# Tuning a minibinder against a purine NTP pyrophosphatase

The starting design is a 66-residue, three-helix minibinder aimed at a non-canonical purine NTP pyrophosphatase from the Rhizobium/Agrobacterium group. All structures and binding outcomes here are computer predictions, not measurements.

Target sequence: MDPIIFVSRNASKASEYLKIFSAHGMTSIQEPADLTEIQDPDADKIVREKAISAYRQIGRKLFVEHTSFEIEYLNGFPSGLTSHFIEMIGESKICDLFGSGGREAACGVTRIGYCDGKRIHVFKGLLKGRVSDRPSGGTDPWSSFGWNRIFIPDGFDKTLADIGIDVKNEISMRKRAASELIDHLRR

Starting binder: MPYTREEMEEIALSLERLAKRTGDPKFARAAFMARLAMILDDEGRLSEARIQKLFAEFRALLERDE

Folding the sequences together gives this model.
């Protein structure tokens, strides 16, 4: 099987995908590119636009990805607007608003857009959990990234930041989405 | 009869093979444009008239491969 092309400038994500594919006897390569990332609450549209942008530049079978945060009490918002939500509201206020009172249910979602040269296939991986009652975890770049300090996955009593990168990668929504793509490629 | 999705892929594949065999960049560009058109059509971004016209042009290019 030819290497699977991941179009992204994010080396940490590329390394994670390589590990996931390698565990299944496959391999991936990172192709860096500046991709169109639209601002839309619908994360499905975001990943599809990314895939089109990537295909215009690369012209080969490829995949792209988008990872978002969804709060059930907000009907799945912020979803595609996750970066703005975290940055503008802030971790502490999000925890104050949603970290108790039956409003905590949340989900991390990775969407993979796989372009096979004739259409885009979208695969999803979900990691269910809850918003914590306060931010927790280290301030290093990985621990403080996105919603890592405010999200407690189901089956745990600590945030992703406190759980650490190795355990997060084993349970990740990224791994779950990649498994769906792997199953598609092997049919 | 309008081109089906299966026929469109056959045309794209033929252009890809022709590009590899001849090394002529016009066939590589046509193959790429055929693939992009199929993707955009599946995403609802092309009218039926537009994609049918494009694939008629791609077919015509194959018929002149000498």
């Amino acid at each position: 099987m030819d290497p699977i092309i991941f179009v992204s400038r994010n080396a940490s994500k590329a390394s994670e995908y390589l590990k996931i594919f390698s565990a299944h006897g496959m391999t991936s390569i990172q192709e860096p590119a500046d991709l169109t990332e639209i601002q839309d609450p619908d994360a499905d549209k975001i990943v599809r636009e990314k895939a089109i942008s990537a295909y215009r530049q690369i012209g080969r079978k490829l995949f792209v990805e988008h990872t978002s945060f969804e709060i059930e009490y907000l009907n799945g918002f912020p979803s595609g607007l996750t970066s703005h939500f975290i940055e503008m509201i802030g971790e502490s206020k999000i925890c104050d608003l949603f970290g108790s009172g039956g409003r905590e249910a949340a989900c991390g979602v990775t969407r993979i857009g796989y372009c096979d040269g004739k259409r885009i296939h979208v695969f999803k991986g979900l990691l269910k959990g809850r918003v914590s009652d306060r931010p927790s975890g280290g301030t290093d770049p990985w621990s403080s990234f996105g919603w890592n300090r405010i999200f407690i996955p189901d089956g745990f009593d600590k945030t992703l930041a406190d759980i650490g990168i190795d355990v997060k990668n084993e349970i990740s929504m990224r791994k779950r989405a990649a498994s769906e793509l792997i199953d598609h490629l092997r049919r | 009869m309008p081109y089906t999705r299966e026929e469109m892929e056959e045309i794209a594949l033929s252009l890809e093979r022709l590009a590899k065999r001849t090394g002529d960049p016009k066939f590589a560009r046509a193959a790429f444009m055929a693939r992009l058109a199929m993707i955009l059509d599946d995403e609802g971004r092309l009218s039926e008239a537009r994609i049918q016209k494009l694939f008629a042009e791609f077919r015509a290019l194959l018929e002149r491969d000498e």

The binder's second helix lies across a target helix carrying Arg48, Glu49, Ile52, Tyr55 and Arg56, and the neighboring stretch from Cys115 to Ile120. Binder Ile39 sits in the middle, with Phe32 toward one end and Asp42, Glu43 and the loop residue Arg45 toward the other. From the first helix, Arg5 and Glu9 reach target Lys118.

Each round changes the baseline, meaning the best design so far.

## Round 1: F32H and R45K

Is the predicted binding better, worse or tied?

Result: Better.

Binder Phe32 rests against target Tyr55, Arg56 and Gly59. Histidine keeps those contacts and adds hydrogen bonds to the backbone of Tyr55 and Arg56. Binder Lys45, like the arginine before it, pairs with target Glu49 and touches Ile52. The polar ring is the likelier source of the gain, though neither change is tested alone. Both enter the baseline.

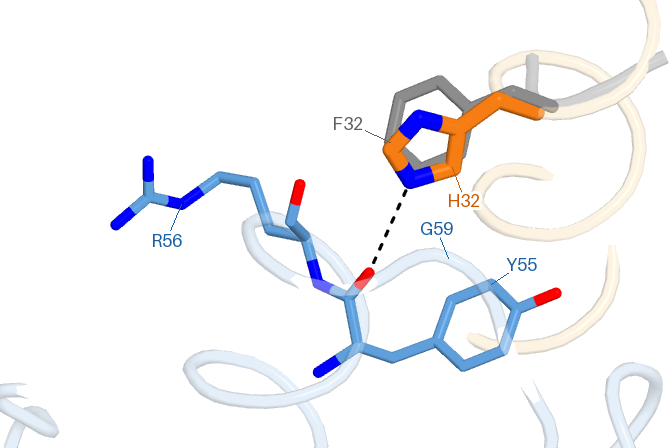
F32H beside target Tyr55, Arg56 and Gly59, with the old side chain gray, the new one orange and target residues blue. Each close-up shows one of several predicted models, with close polar atoms joined by dashes; the text follows the consensus of the predictions, so the two can differ.

## Round 2: E9D and H32M

Which way does predicted affinity move?

Result: Downward.

Binder Asp9 preserves the salt bridge to target Lys118. Met32, however, loses histidine's hydrogen bonds and packing, apart from a contact with target Gly59. That points to position 32 as the probable cause. The baseline stays.

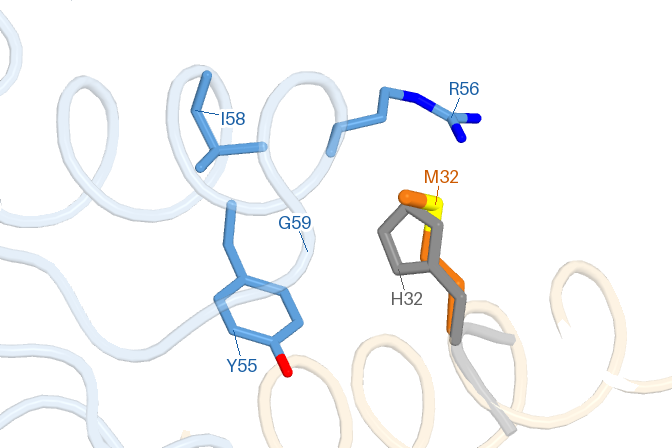
H32M near target Tyr55, Arg56, Ile58 and Gly59.

## Round 3: D42E, E43D and K45F

Are these predicted to strengthen or weaken binding?

Result: To weaken it greatly.

Binder Glu42 pairs with target Arg119. The shorter Asp43 still reaches target Arg48 but leaves Ile120, while Phe45 touches target Ile52 with no charge to offer Glu49. Binder His32 also slips off target Gly59. These losses may add up, and the variant is dropped.

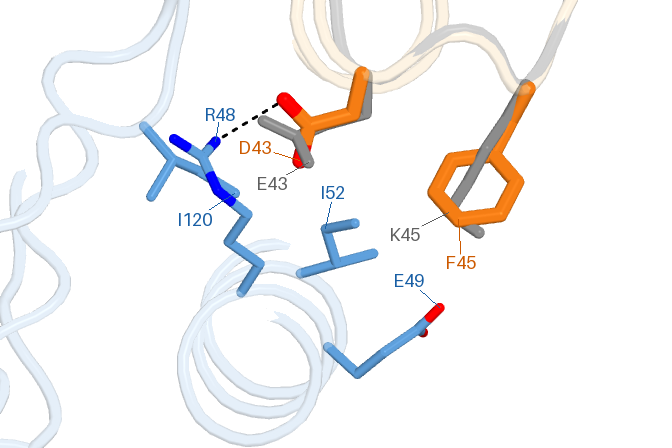
K45F and E43D with target Arg48, Glu49, Ile52 and Ile120.

## Round 4: H32V and I39L

Do these reduce predicted binding?

Result: Yes, sharply.

The binder no longer has a reliable placement. In the baseline, its Ile39 nestles among target Tyr55, Cys115, Gly117, Lys118 and Ile120. Leucine branches differently and may fit poorly, while valine cannot make His32's side-chain hydrogen bonds. Either could be responsible, and neither is kept.

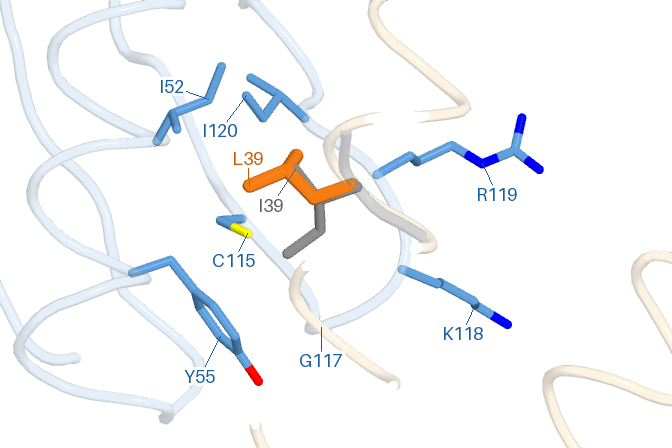
I39L overlaid on the baseline pose, near target Tyr55, Cys115 and Ile120.

## Round 5: R35M, I39F and L40F

How does the modelled interaction change?

Result: It is greatly diminished.

Binder Arg35 normally lies against target Tyr55 and Gly117, and binder Leu40 against Ile52. The variant has no dependable docking to inspect, but adjacent phenylalanines plausibly crowd the center of the interface. The baseline stands.

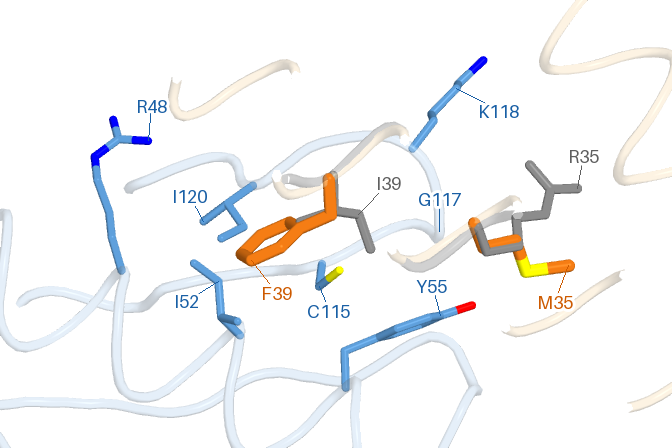
I39F and R35M overlaid on the baseline pose, near target Tyr55, Cys115, Gly117 and Ile120.

## Round 6: R5A and I39V

Better, worse or a tie in the prediction?

Result: A tie.

Binder Ala5 gives up a hydrogen bond to the backbone of target Lys118, but also removes a positive charge near target Arg119. Val39 loses target Tyr55 and keeps the rest of isoleucine's contacts. A smaller side chain with the same beta branching seems tolerable, although gains and losses could be cancelling. The baseline is unchanged.

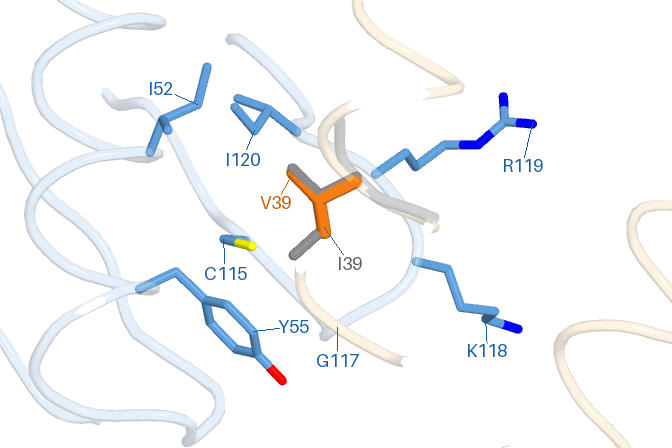
I39V among target Tyr55, Cys115, Gly117, Lys118 and Ile120.

## Round 7: M38E and E43D

Where does predicted affinity go?

Result: Steeply down.

No convincing complex emerges. Binder Met38 had packed against target Lys118, and glutamate may replace that nonpolar surface poorly despite its complementary charge. Shortening binder Glu43, which contacts target Arg48 and Ile120, also featured in round 3's large drop. Both changes are discarded.

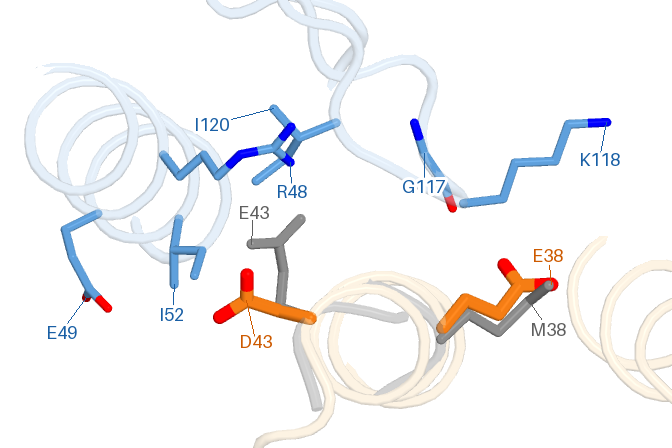
E43D and M38E overlaid on the baseline pose, near target Arg48, Lys118 and Ile120.

## Round 8: H32Y, M38D and I39W

Is binding expected to strengthen or weaken?

Result: To weaken substantially.

The prediction cannot settle on a binding arrangement. On the binder, tyrosine enlarges the hydrogen-bonding ring at 32, aspartate removes Met38's nonpolar contact with target Lys118, and tryptophan probably overfills Ile39's space. The blame cannot be divided, and the baseline remains.

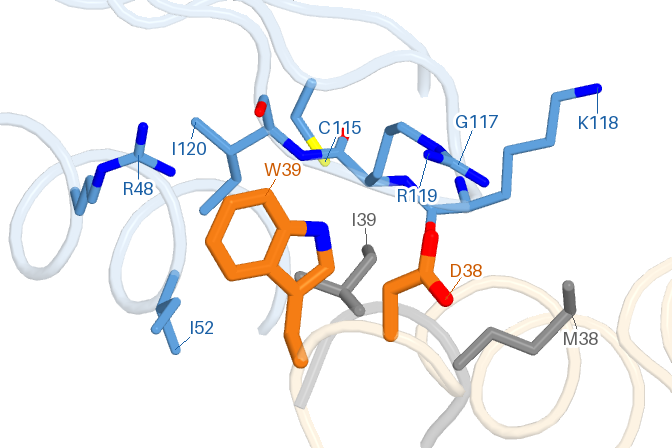
I39W and M38D overlaid on the baseline pose, near target Cys115, Lys118 and Ile120.

## Round 9: E9W and H32S

Does this pair lower predicted binding?

Result: Yes, by a lot.

Binder Trp9 touches target Lys118 but cannot form the salt bridge. Ser32 makes no lasting contact, suggesting that polarity without histidine's reach is insufficient. Binder Arg35, Met38 and Asp42 also lose their packing against target Gly117, Lys118 and Arg119, respectively. The pair is rejected.

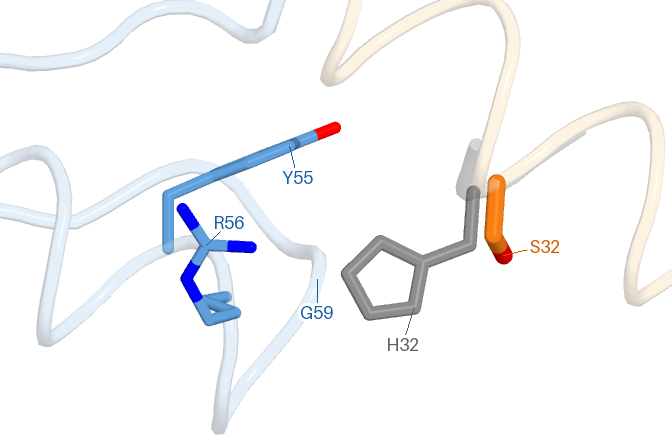
H32S beside target Tyr55, Arg56 and Gly59.

## Round 10: I39W and E43N

What happens to the modelled interaction?

Result: It is much diminished.

The binder finds no trustworthy position. Asn43 lacks the charge that paired Glu43 with target Arg48, and Trp39 again puts bulk at the center. Every aromatic tried at 39 accompanies a large drop, though always alongside other changes. The baseline holds.

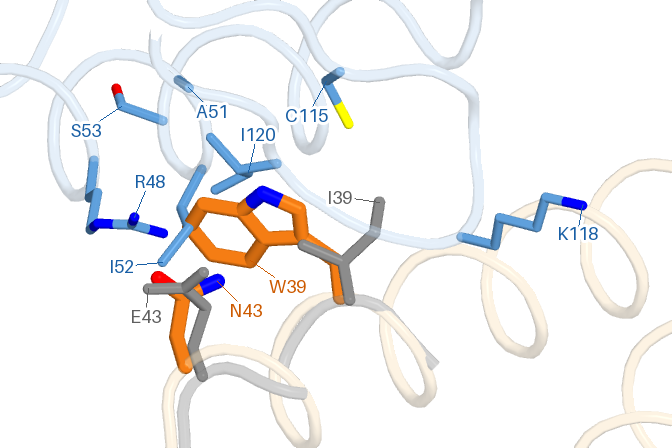
I39W and E43N overlaid on the baseline pose, near target Arg48, Ile52, Cys115 and Ile120.

## Round 11: R5E, L36M and R50E

Does the prediction come out better, worse or level?

Result: Better.

Binder Arg5 sat near the like-charged target Arg119. Glu5 trades the hydrogen bond to target Lys118 for a salt bridge with that arginine. Binder Met36 keeps leucine's contact with target Arg56 and adds Tyr55, although His32 leaves Gly59. Position 50, on the binder's third helix, has no stable contact either way. Charge matching and broader packing could both contribute, and all three changes join the baseline.

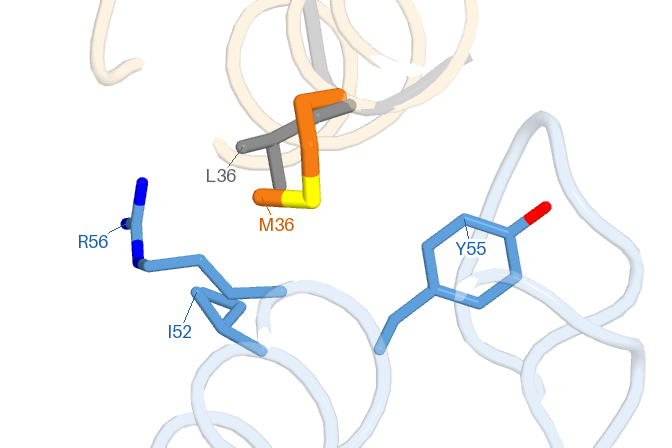
L36M against target Ile52, Tyr55 and Arg56.

## Round 12: E9D and L54A

In which direction does computed affinity move?

Result: It stays about where it was.

Binder Asp9 still touches target Lys118, this time without the salt bridge, so that pairing appears dispensable here. Position 54, on the binder's third helix, makes no regular target contact as either residue. Neither change is adopted.

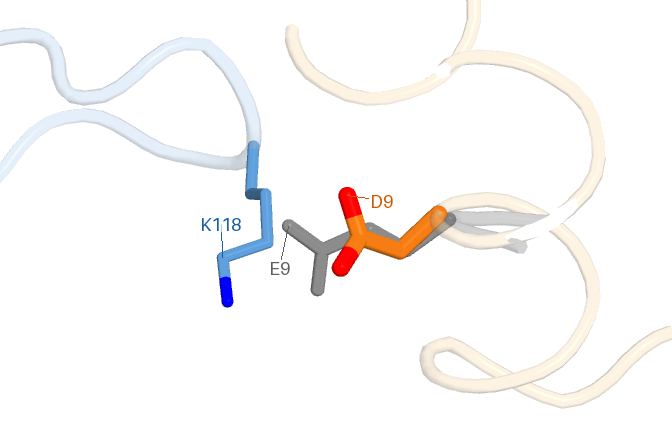
E9D beside target Lys118.

## Round 13: P25Q and D65G

Will predicted binding strengthen or weaken?

Result: Neither; it stays about the same.

These positions, on the binder's second and third helices, make no persistent contact with the target before or after, which probably explains the tie. The baseline carries on.

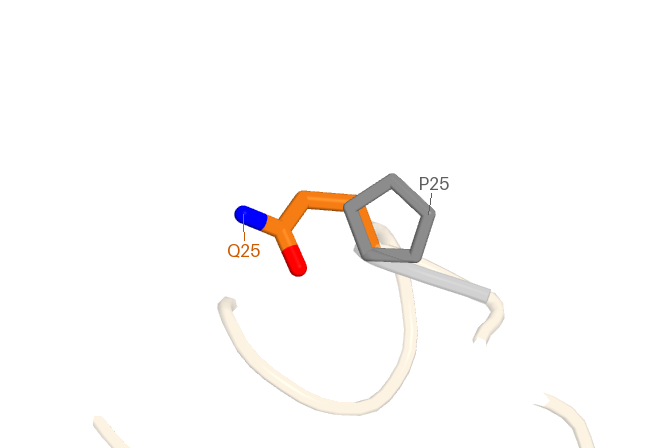
P25Q, with no target residue near enough to draw.

## Round 14: E5G, M36K and D42A

Is computed binding reduced?

Result: Yes, severely.

The complex becomes too uncertain to read. Binder Glu5 and Asp42 both formed salt bridges with target Arg119, and neither replacement can. Lys36 also puts a positive charge where methionine packed against target Tyr55 and Arg56. Poorer charge matching is a reasonable explanation, and the changes are dropped.

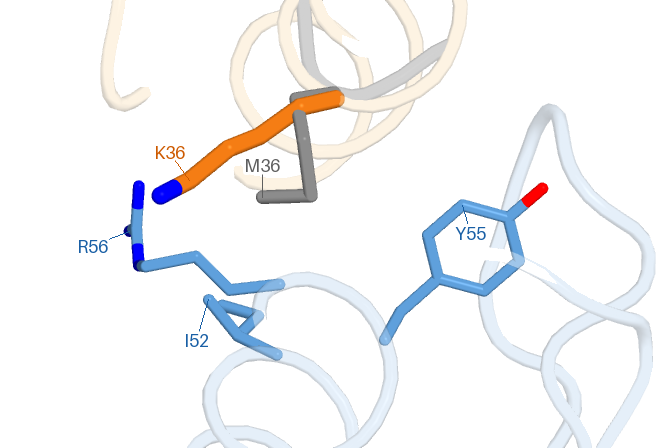
M36K overlaid on the baseline pose, near target Ile52, Tyr55 and Arg56.

## Round 15: P2H and K20R

How is the predicted interaction altered?

Result: It is essentially unaltered.

Neither position 2, in the binder's opening loop, nor position 20, in its first helix, engages the target consistently with the old or new side chain. The baseline is retained.

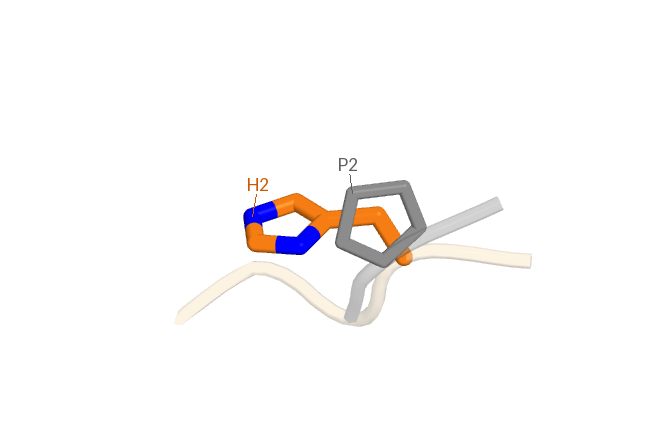
P2H, with no target residue close enough to show.

## Round 16: E9D and D42Q

Is the modelled binding better, worse or even?

Result: About even.

Binder Gln42 stays against target Arg119 but loses the salt bridge. Binder Asp9 pairs with target Lys118, and binder Glu43 gains a contact with Ile52. The charge at 42 seems optional, perhaps because binder Glu5 is available to Arg119. The baseline stays.

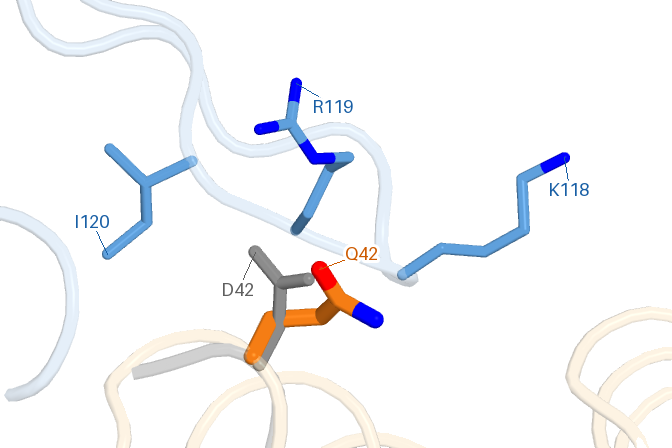
D42Q beside target Lys118, Arg119 and Ile120.

## Round 17: D42S and E66Q

Does predicted affinity rise or fall?

Result: It stays roughly put.

Binder Ser42 also touches target Arg119 without a salt bridge, supporting the idea that a neutral polar residue suffices. Position 66, at the binder's tail, has no sustained contact in either form. Neither change is carried forward.

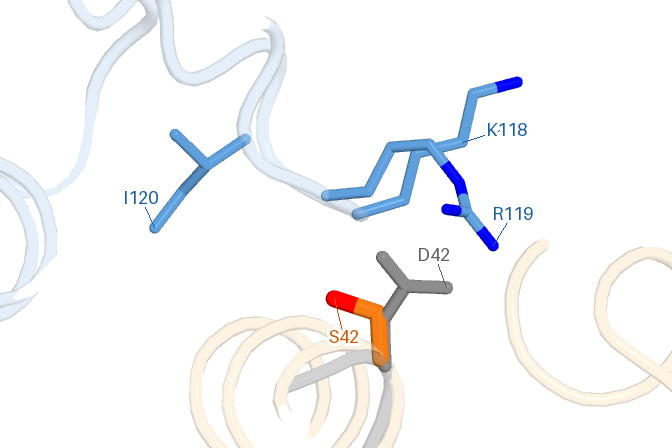
D42S beside target Lys118, Arg119 and Ile120.

## What this target wants

The best design comes from round 11 and carries R5E, F32H, L36M, R45K and R50E. It is predicted to bind far better than the start, with a confidently modelled interface.

Best binder: MPYTEEEMEEIALSLERLAKRTGDPKFARAAHMARMAMILDDEGKLSEAEIQKLFAEFRALLERDE

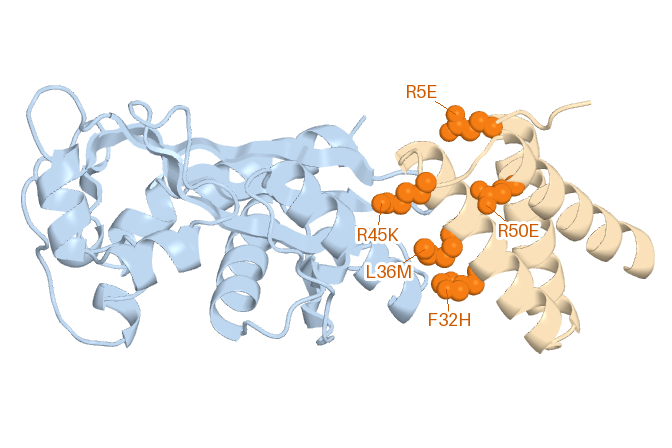
The final complex, with the target pale blue, the binder pale orange and side chains that differ from the start as orange spheres.

The predictions favor a compact, beta-branched residue at binder position 39, facing target Cys115 and Ile120: isoleucine, or possibly valine. Around it, binder Met36 and Arg35 cover target Tyr55, Met38 rests on Lys118, and Leu40 meets Ile52. At 32 they favor histidine, which both packs and hydrogen-bonds to the backbone of target Arg56.

Around the rim, they favor complementary charges: binder Glu5 for target Arg119, Glu43 for Arg48, Lys45 for Glu49, and an acid at 9 for Lys118. Binder position 42 tolerates glutamine or serine with Glu5 present.

The predictions argue against leucine or aromatics at 39, replacing His32, acids at 38, shortening Glu43, an uncharged aromatic at 45, and removing both acidic partners of target Arg119 while adding a positive charge at 36. These warnings all come from combined changes, so each is an inference.